The target was 16S rRNA (cytosine(1402)-N(4))-methyltransferase from Chlamydiia.

Target sequence: MKHIPVMLSESLEIFKGQNLKTFFDGTLGAAGFAKALLEDHPEIETYVGCDRDEKALALARENLKGFEGKVTFVHANFSDLKEELKMRGIEKIDGFFLTWEYHRCS

Starting minibinder sequence: QRARRPSFDLEDVAAILQRIDRTMERNRPLSPREFRRKLKRLLRRFPERSGPSPSRIRVKLLFTPLPPGDGDGDGGDDFKITMTIVPEQ

Predicted structure:
């Protein structure tokens, strides 16, 4: 565990003590948060990681080697999400993680 | 197995994501405080299901300043927003 940003550590703290069986990550990225959460929460049975960027998903697969039995990788946008989860037999989610970059106009 | 916990079904997830997506599409860039207030207002009306009582949700928003863009010099107010959503316990 090396350069964990302060924001990532604070996000992990929110989930301490929670029982997370099925988790949704709508902005998986390279899976920095996903890896940390899976390590902190061995009770996670299903981690759904979604990203619109195929390059991000490729990095995420690399970073999450060792957790592949728990992780479902989804290349989809919001409009397709419900059907994608339904097709995978995922009916309930215990928590969500979403990250955006926000660029203010001046 | 632990005591029964609230969770989101797919319809709840879709509704939350659609509200977030619409908020991001409709609104001009907002300050972190304005964006937080807008999201809290939208999520306060989380869809009622035919069930015993309204679902409560717990939203945490984290804002992290981004460094100025490479060679651009006009991103001083940029930030990353991280949102976590869990059912109220």
């Amino acid at each position: 565990m090396k350069h964990i940003p302060v924001m990532l550590s604070e996000s992990l703290e929110i989930f301490k003590g929670q029982n997370l069986k099925t988790f949704f990550d709508g902005t998986l990225g390279a899976a920095g948060f996903a890896k940390a959460l899976l390590e902190d929460h061995p009770e996670i049975e299903t981690y759904v990681g979604c990203d619109r960027d195929e390059k991000a998903l490729a990095l995420a697969r690399e970073n999450l080697k060792g957790f592949e039995g728990k992780v479902t990788f989804v290349h989809a946008n919001f409009s397709d999400l419900k059907e994608e989860l339904k097709m995978r037999g995922i009916e309930k989610i215990d928590g969500f993680f979403l990250t955006w970059e926000y660029h203010r106009c001046s | 197995q632990r005591a029964r916990r609230p969770s989101f079904d797919l319809e709840d997830v879709a509704a939350i994501l659609q509200r977030i997506d619409r908020t991001m599409e409709r609104n001009r860039p907002l300050s972190p405080r304005e964006f937080r207030r807008k999201l809290k207002r939208l999520l306060r009306r989380f869809p009622e299901r035919s069930g015993p009582s309204p679902s409560r949700i717990r939203v945490k928003l984290l804002f992290t300043p981004l460094p100025p863009g490479d060679g651009d010099g006009d991103g001083g107010d940029d930030f990353k927003i991280t949102m976590t959503i869990v059912p109220e316990q």

All structures and binding changes below were predicted by computer, not measured in the lab.

## Variant 1: Met83→Arg

Met83, in the binder's second strand, paired its backbone with target Leu98 and packed against Leu98 and Trp100. The Met83→Arg variant was predicted to bind far worse than the starting design, which remained the current lead. No reliable bound arrangement emerged, so its contacts could not be read. A likely cause was the cost of burying a charge against hydrophobic side chains.

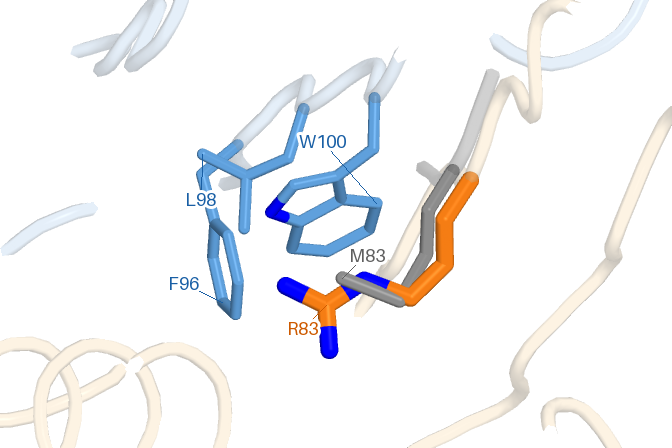
Met83→Arg, with the old side chain in gray, the new one in orange, and target Phe96, Leu98 and Trp100 in blue. In every panel, a dashed line is a polar contact in that particular model; only those that persist from model to model count as bonds in the text.

## Variant 2: Lys80→Phe and Thr82→His

On the same strand, Lys80 touched target Met7 and Thr99, while Thr82 lay against target Met7 and Phe97 and hydrogen-bonded to Thr99. Computationally, the binder carrying both mutations bound comparably to the current lead, and neither was kept. Phe80 met target Thr99 and Glu101, and His82 preserved the Phe97 contact and the Thr99 bond. Both left Met7, a loss the new packing may have offset.

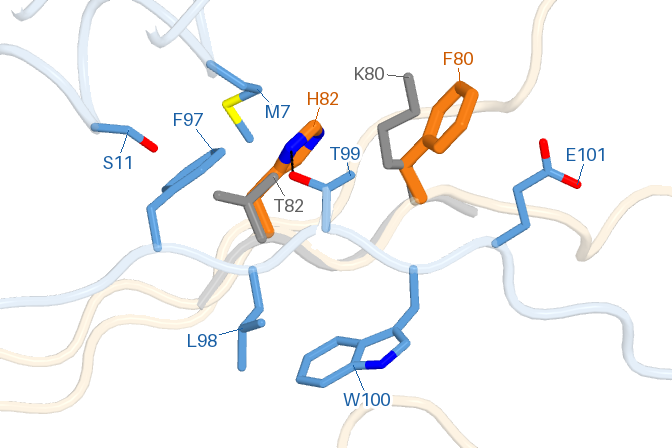
Lys80→Phe and Thr82→His beside target Met7, Phe97, Thr99 and Glu101.

## Variant 3: Leu10→His and Asp21→Arg

In the binder's first helix, Leu10 rested on target Leu85, Lys86 and Glu91 and shared a backbone hydrogen bond with Glu91. Asp21 only grazed target Phe78. Predicted binding after these mutations was essentially unchanged, so the lead stood. His10 contacted target Lys82 and Leu85 without the backbone bond, while Arg21 hydrogen-bonded to target Ser79, possibly in compensation.

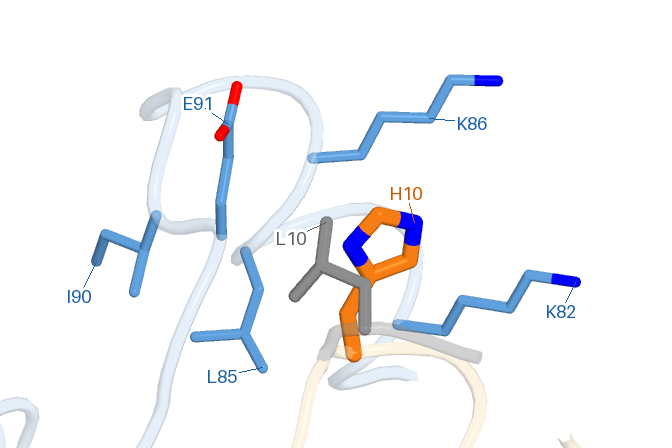
Leu10→His near target Lys82, Leu85, Lys86 and Glu91.

## Variant 4: Phe35→Val and Gln89→Asn

Phe35, in the binder's second helix, brushed target Trp100, and the terminal Gln89 was just within reach of target Gln18. After Phe35→Val and Gln89→Asn, the binder was predicted to bind tighter and became the current lead.

Neither new residue held a lasting target contact. Elsewhere, binder Met24 shifted from target Trp100 to Tyr102, and binder Leu30 gained packing on Tyr102 and a backbone hydrogen bond to Arg104, while the first helix lost some other packing. Removing the bulky ring may have let the neighbouring residues settle, but neither mutation was tested alone.

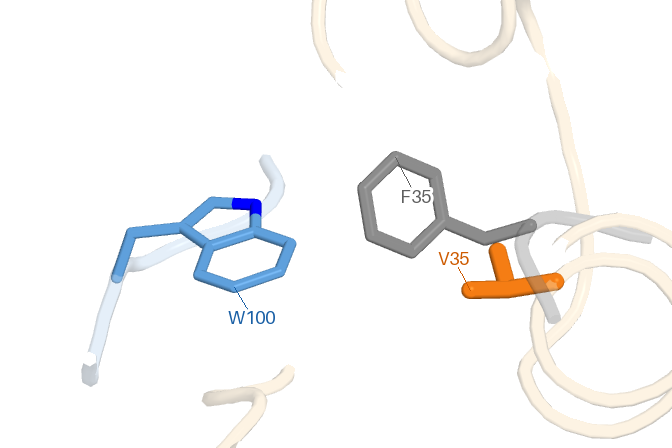
Phe35→Val with target Trp100.

## Variant 5: Phe79→Ala

Phe79, in the binder's second strand, paired its backbone with target Tyr102 and packed against Tyr102 and Arg104. The Phe79→Ala variant was predicted to bind about as well as the current lead and was not adopted. Ala79 lost the packing but retained the backbone bond, suggesting that strand pairing mattered more here than the aromatic ring.

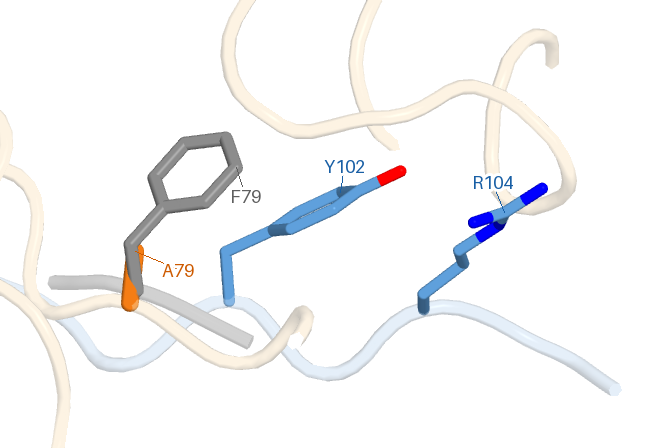
Phe79→Ala beside target Tyr102 and Arg104.

## Variant 6: Arg28→Ala and Leu62→Val

Arg28, in a binder loop, hydrogen-bonded to the backbone of target His103. Leu62, in the first strand, lay against target Met7 and Glu10. In the calculations, the double mutant bound comparably to the current lead, which stayed in place. Ala28 traded the hydrogen bond for contact with target Tyr102, and Val62 kept both partners, so neither longer side chain appeared essential.

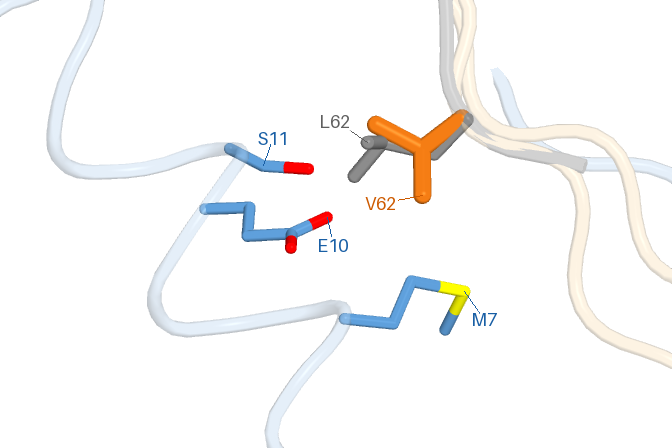
Leu62→Val facing target Met7, Glu10 and Ser11.

## Variant 7: Leu30→Phe

The binder's loop residue Leu30 leaned on target Tyr102 and hydrogen-bonded through its backbone to Tyr102 and Arg104. Computed binding after Leu30→Phe was about the same, and the mutation was dropped. Phe30 retained only the bond to Tyr102. New packing by binder Ser7, Leu10 and Leu17 may have balanced the local losses.

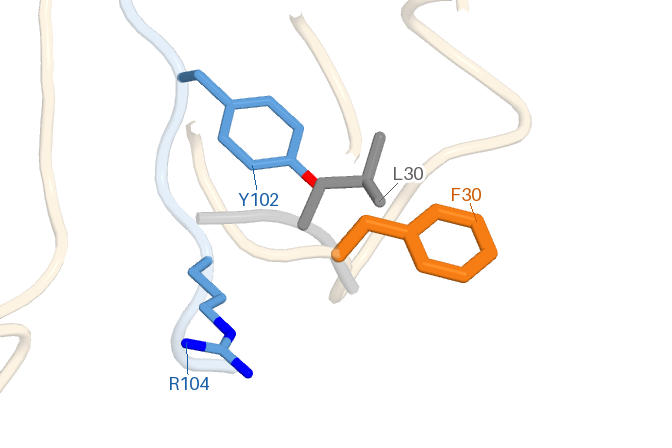
Leu30→Phe near target Tyr102 and Arg104.

## Variant 8: Val86→Tyr

Val86, late in the binder's second strand, sat on target Ile14 and Phe15. After Val86→Tyr, the binder was expected to bind as before, and the current lead was retained. Tyr86 touched the same pair, suggesting that this hydrophobic patch had room for a ring but was adequately covered by valine.

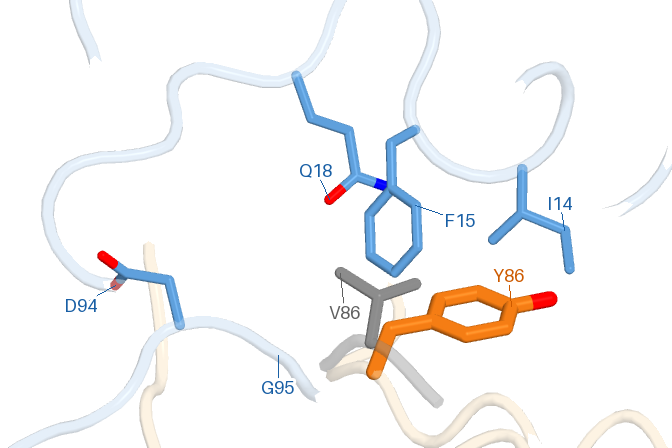
Val86→Tyr beside target Ile14, Phe15 and Gln18.

## Variant 9: Ile16→Leu

Ile16, in the binder's first helix, packed against target Phe96. The Ile16→Leu variant was predicted to bind the target better and became the current lead.

Leu16 still met Phe96, and salt bridges appeared from binder Asp9 to target Lys92 and from binder Glu11 to target Lys86. Binder Arg5 also reached target Lys21. Leucine generally suits a helix better than the β-branched isoleucine, so it may have seated this helix more favorably while preserving the hydrophobic contact.

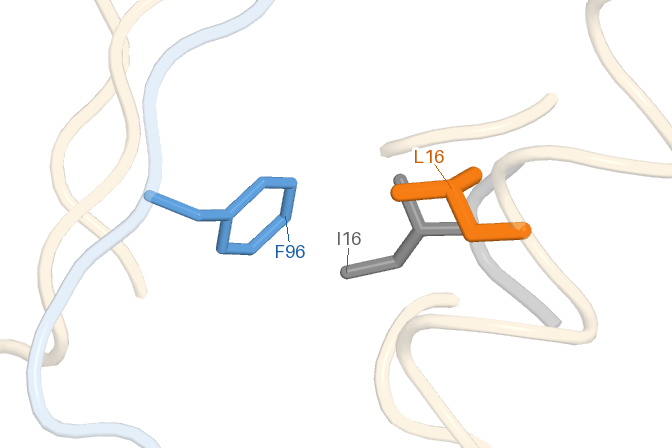
Ile16→Leu against target Phe96.

## Variant 10: Val35→Lys

Val35, in the binder's second helix, made only glancing contact with target Tyr102. Computationally, the binder carrying Val35→Lys bound unfavorably compared with the current lead, so valine stayed. Lys35 packed against Tyr102, but binder Leu10 lost its backbone bond to target Glu91, and binder Glu11 its salt bridge to target Lys86. Accommodating a long, charged side chain may have shifted the binder at the expense of those contacts.

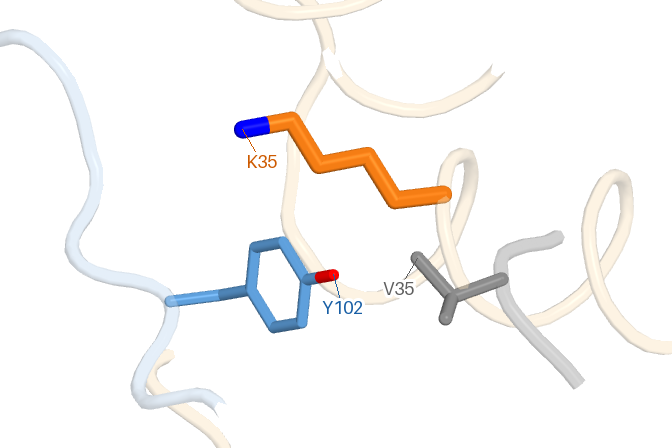
Val35→Lys with target Tyr102.

## Variant 11: Lys80→Leu

In the current lead, the binder's strand residue Lys80 rested on target Thr99. Predicted binding after Lys80→Leu was effectively unchanged, and the mutation was not kept. Leu80 reached target Trp100 and Glu101 as well as Thr99. Together with the earlier phenylalanine, this suggested that extra hydrophobic surface here offered little.

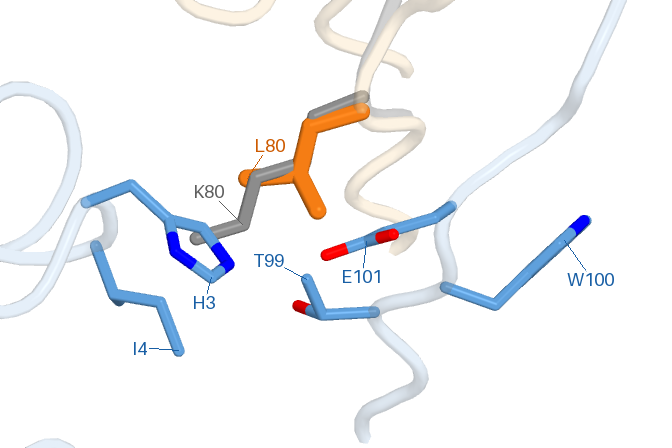
Lys80→Leu beside target Thr99, Trp100 and Glu101.

## Variant 12: Ile20→Val

Ile20, in the binder's first helix, touched target Trp100. After Ile20→Val, the binder was modelled to bind as before, leaving the current lead in place. Val20 still reached the tryptophan, which probably explained why losing one carbon made little difference.

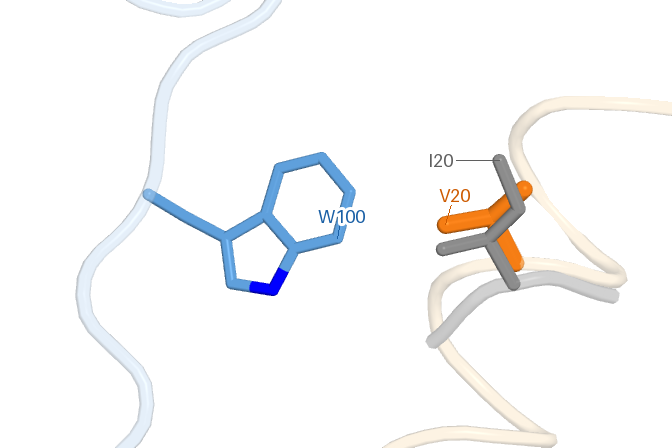
Ile20→Val against target Trp100.

## Variant 13: Leu17→Thr and Phe79→Val

Leu17, in the binder's first helix, lay among target Phe24, Phe78 and Leu98. Binder Phe79 still paired with target Tyr102 and touched Tyr102 and Arg104. The variant with both mutations was predicted to bind better and became the current lead.

Thr17 hydrogen-bonded to the backbone of target Phe78 and packed against Phe78, Leu81 and Leu98, while binder Gln18 and Asp21 gained contacts with target Ser79. Val79 kept the pairing and packing with Tyr102. The smaller threonine may have let the helix approach the target loop around Ser79, although the two mutations' contributions were not separated.

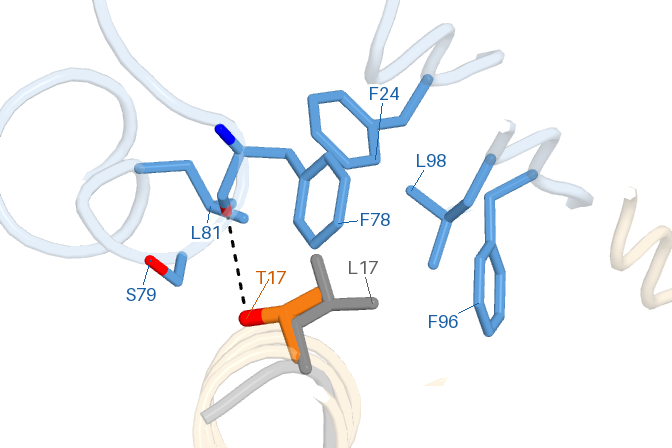
Leu17→Thr among target Phe24, Phe78, Ser79, Leu81 and Leu98.

## Variant 14: Leu10→Ala and Met83→Leu

Binder Leu10 contacted target Lys82, Leu85, Lys86 and Glu91, with a backbone bond to Glu91. Binder Met83 paired with target Leu98 and touched Trp100. Computationally, the binder carrying both mutations bound on a par with the current lead and was not taken forward.

Both backbone bonds survived. Ala10 lay against target Ile90, Glu91 and Ile93, and Leu83 against target Leu98. Unlike arginine, leucine kept position 83 hydrophobic, a plausible reason it was tolerated.

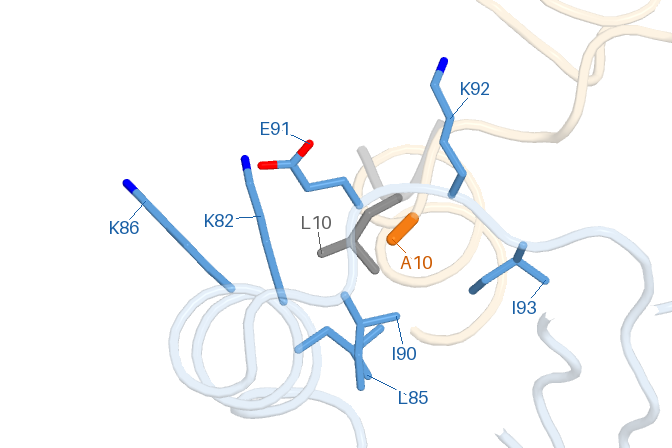
Leu10→Ala near target Leu85, Ile90, Glu91 and Ile93.

## Variant 15: Thr84→Ala

Thr84, in the binder's second strand, packed against target Ile14 and Phe15. Predicted binding after Thr84→Ala improved, making this variant the current lead. Ala84 touched only Phe15, and binder Thr17 lost its hydrogen bond to target Phe78, so the contacts did not explain the gain. One possibility was that removing a hydroxyl from a hydrophobic patch lowered the cost of shedding water.

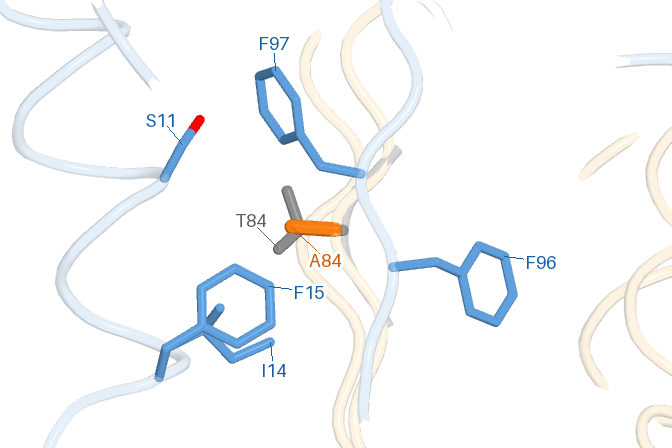
Thr84→Ala facing target Ile14, Phe15 and Phe97.

## Variant 16: Leu10→Trp and Ile85→Gln

Binder Leu10 still touched target Lys82, Leu85 and Lys86 and both packed against and bonded to Glu91. Ile85, in the second strand, paired with and lay against target Phe96. After these mutations, the binder was predicted to bind far more loosely than the current lead, and both were discarded.

Trp10 spread across target Phe24, Leu85, Ile90, Glu91 and Ile93, bonding to the backbone of Ile90 instead of Glu91. Gln85 kept the pairing and touched target Gly95 and Phe96, while binder Glu11 lost its salt bridge to target Lys86. The bulky indole may have displaced the helix, or the polar amide may have suited Phe96 poorly; neither effect was isolated.

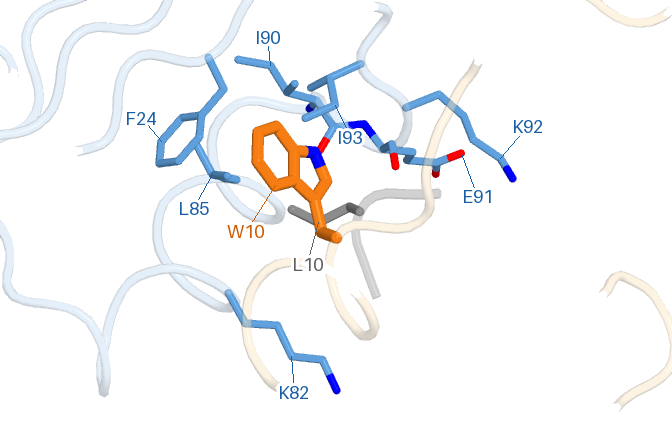
Leu10→Trp among target Phe24, Leu85, Ile90, Glu91 and Ile93.

## Variant 17: Glu11→Asp and Glu88→Lys

Glu11, in the binder's first helix, formed salt bridges with target Lys82 and Lys86 and packed against Lys82. The binder's loop residue Glu88 had no persistent target contact. This variant was predicted to bind about as well as the current lead and was not kept. Asp11 preserved both bridges and Lys88 found no steady partner, suggesting that either acid could serve at position 11.

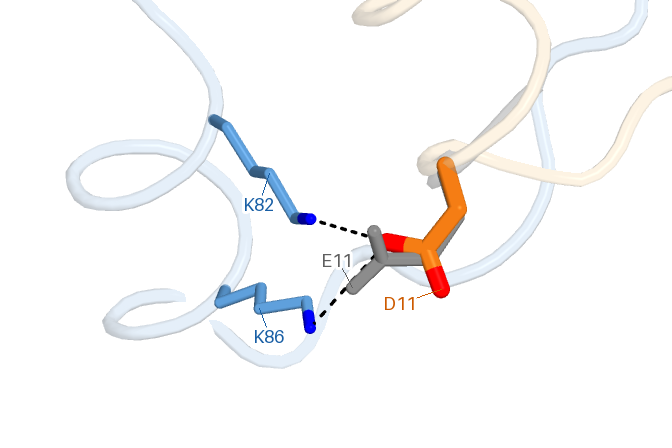
Glu11→Asp with target Lys82 and Lys86.

## Variant 18: Arg26→His

Arg26 sat in a binder loop with no regular partner on the target. Computationally, the binder carrying Arg26→His bound comparably to the current lead, which was retained. His26 likewise made no lasting contact, the likely reason the swap mattered little.

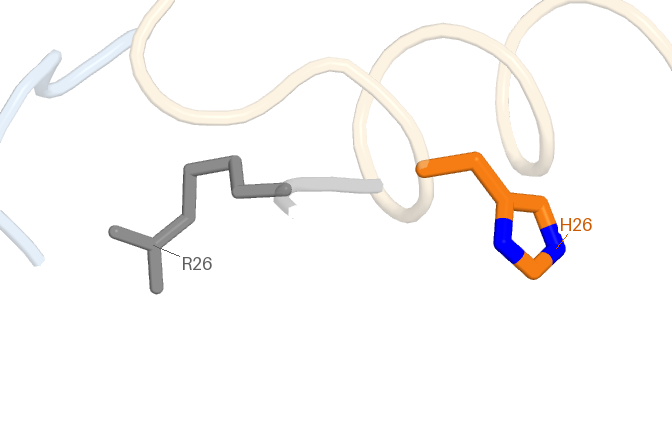
Arg26→His, with the old binder overlaid on the new pose and no target residue close enough to draw.

## Final design and what the predictions favored

The best design was variant 15, carrying Ile16→Leu, Leu17→Thr, Phe35→Val, Phe79→Val, Thr84→Ala and Gln89→Asn. It was predicted to bind far better than the starting design, with a confidently modelled interface.

Final sequence: QRARRPSFDLEDVAALTQRIDRTMERNRPLSPREVRRKLKRLLRRFPERSGPSPSRIRVKLLFTPLPPGDGDGDGGDDVKITMAIVPEN

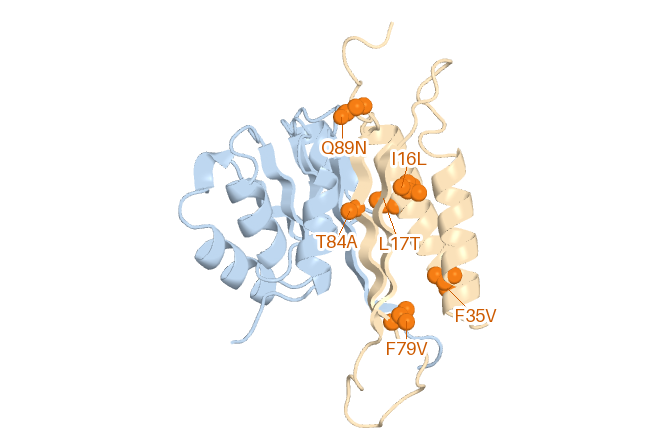
The final complex, with the target in pale blue, the binder in pale orange and the side chains that differ from the start as orange spheres.

The predictions favored a binder strand whose positions 79, 81, 83 and 85 paired backbone to backbone with target Tyr102, Trp100, Leu98 and Phe96 and carried hydrophobic side chains. Position 79 needed no ring, and methionine or leucine served at 83. Alanine was preferred to threonine at 84, facing target Phe15.

In the binder's first helix, the favored design placed leucine at 16 against target Phe96, an aliphatic residue at 20 against Trp100, and an acid at 11 near Lys82 and Lys86. Threonine at 17, beside target Phe78 and Ser79, and valine at 35 in the second helix were also favored, though each arrived with another mutation.

The changes to avoid, by these predictions, were arginine at binder position 83, lysine at 35, and tryptophan at 10 combined with glutamine at 85. Aromatic rings at 30, 80 or 86 brought no predicted benefit, and compact side chains that preserved the backbone pairing were generally enough.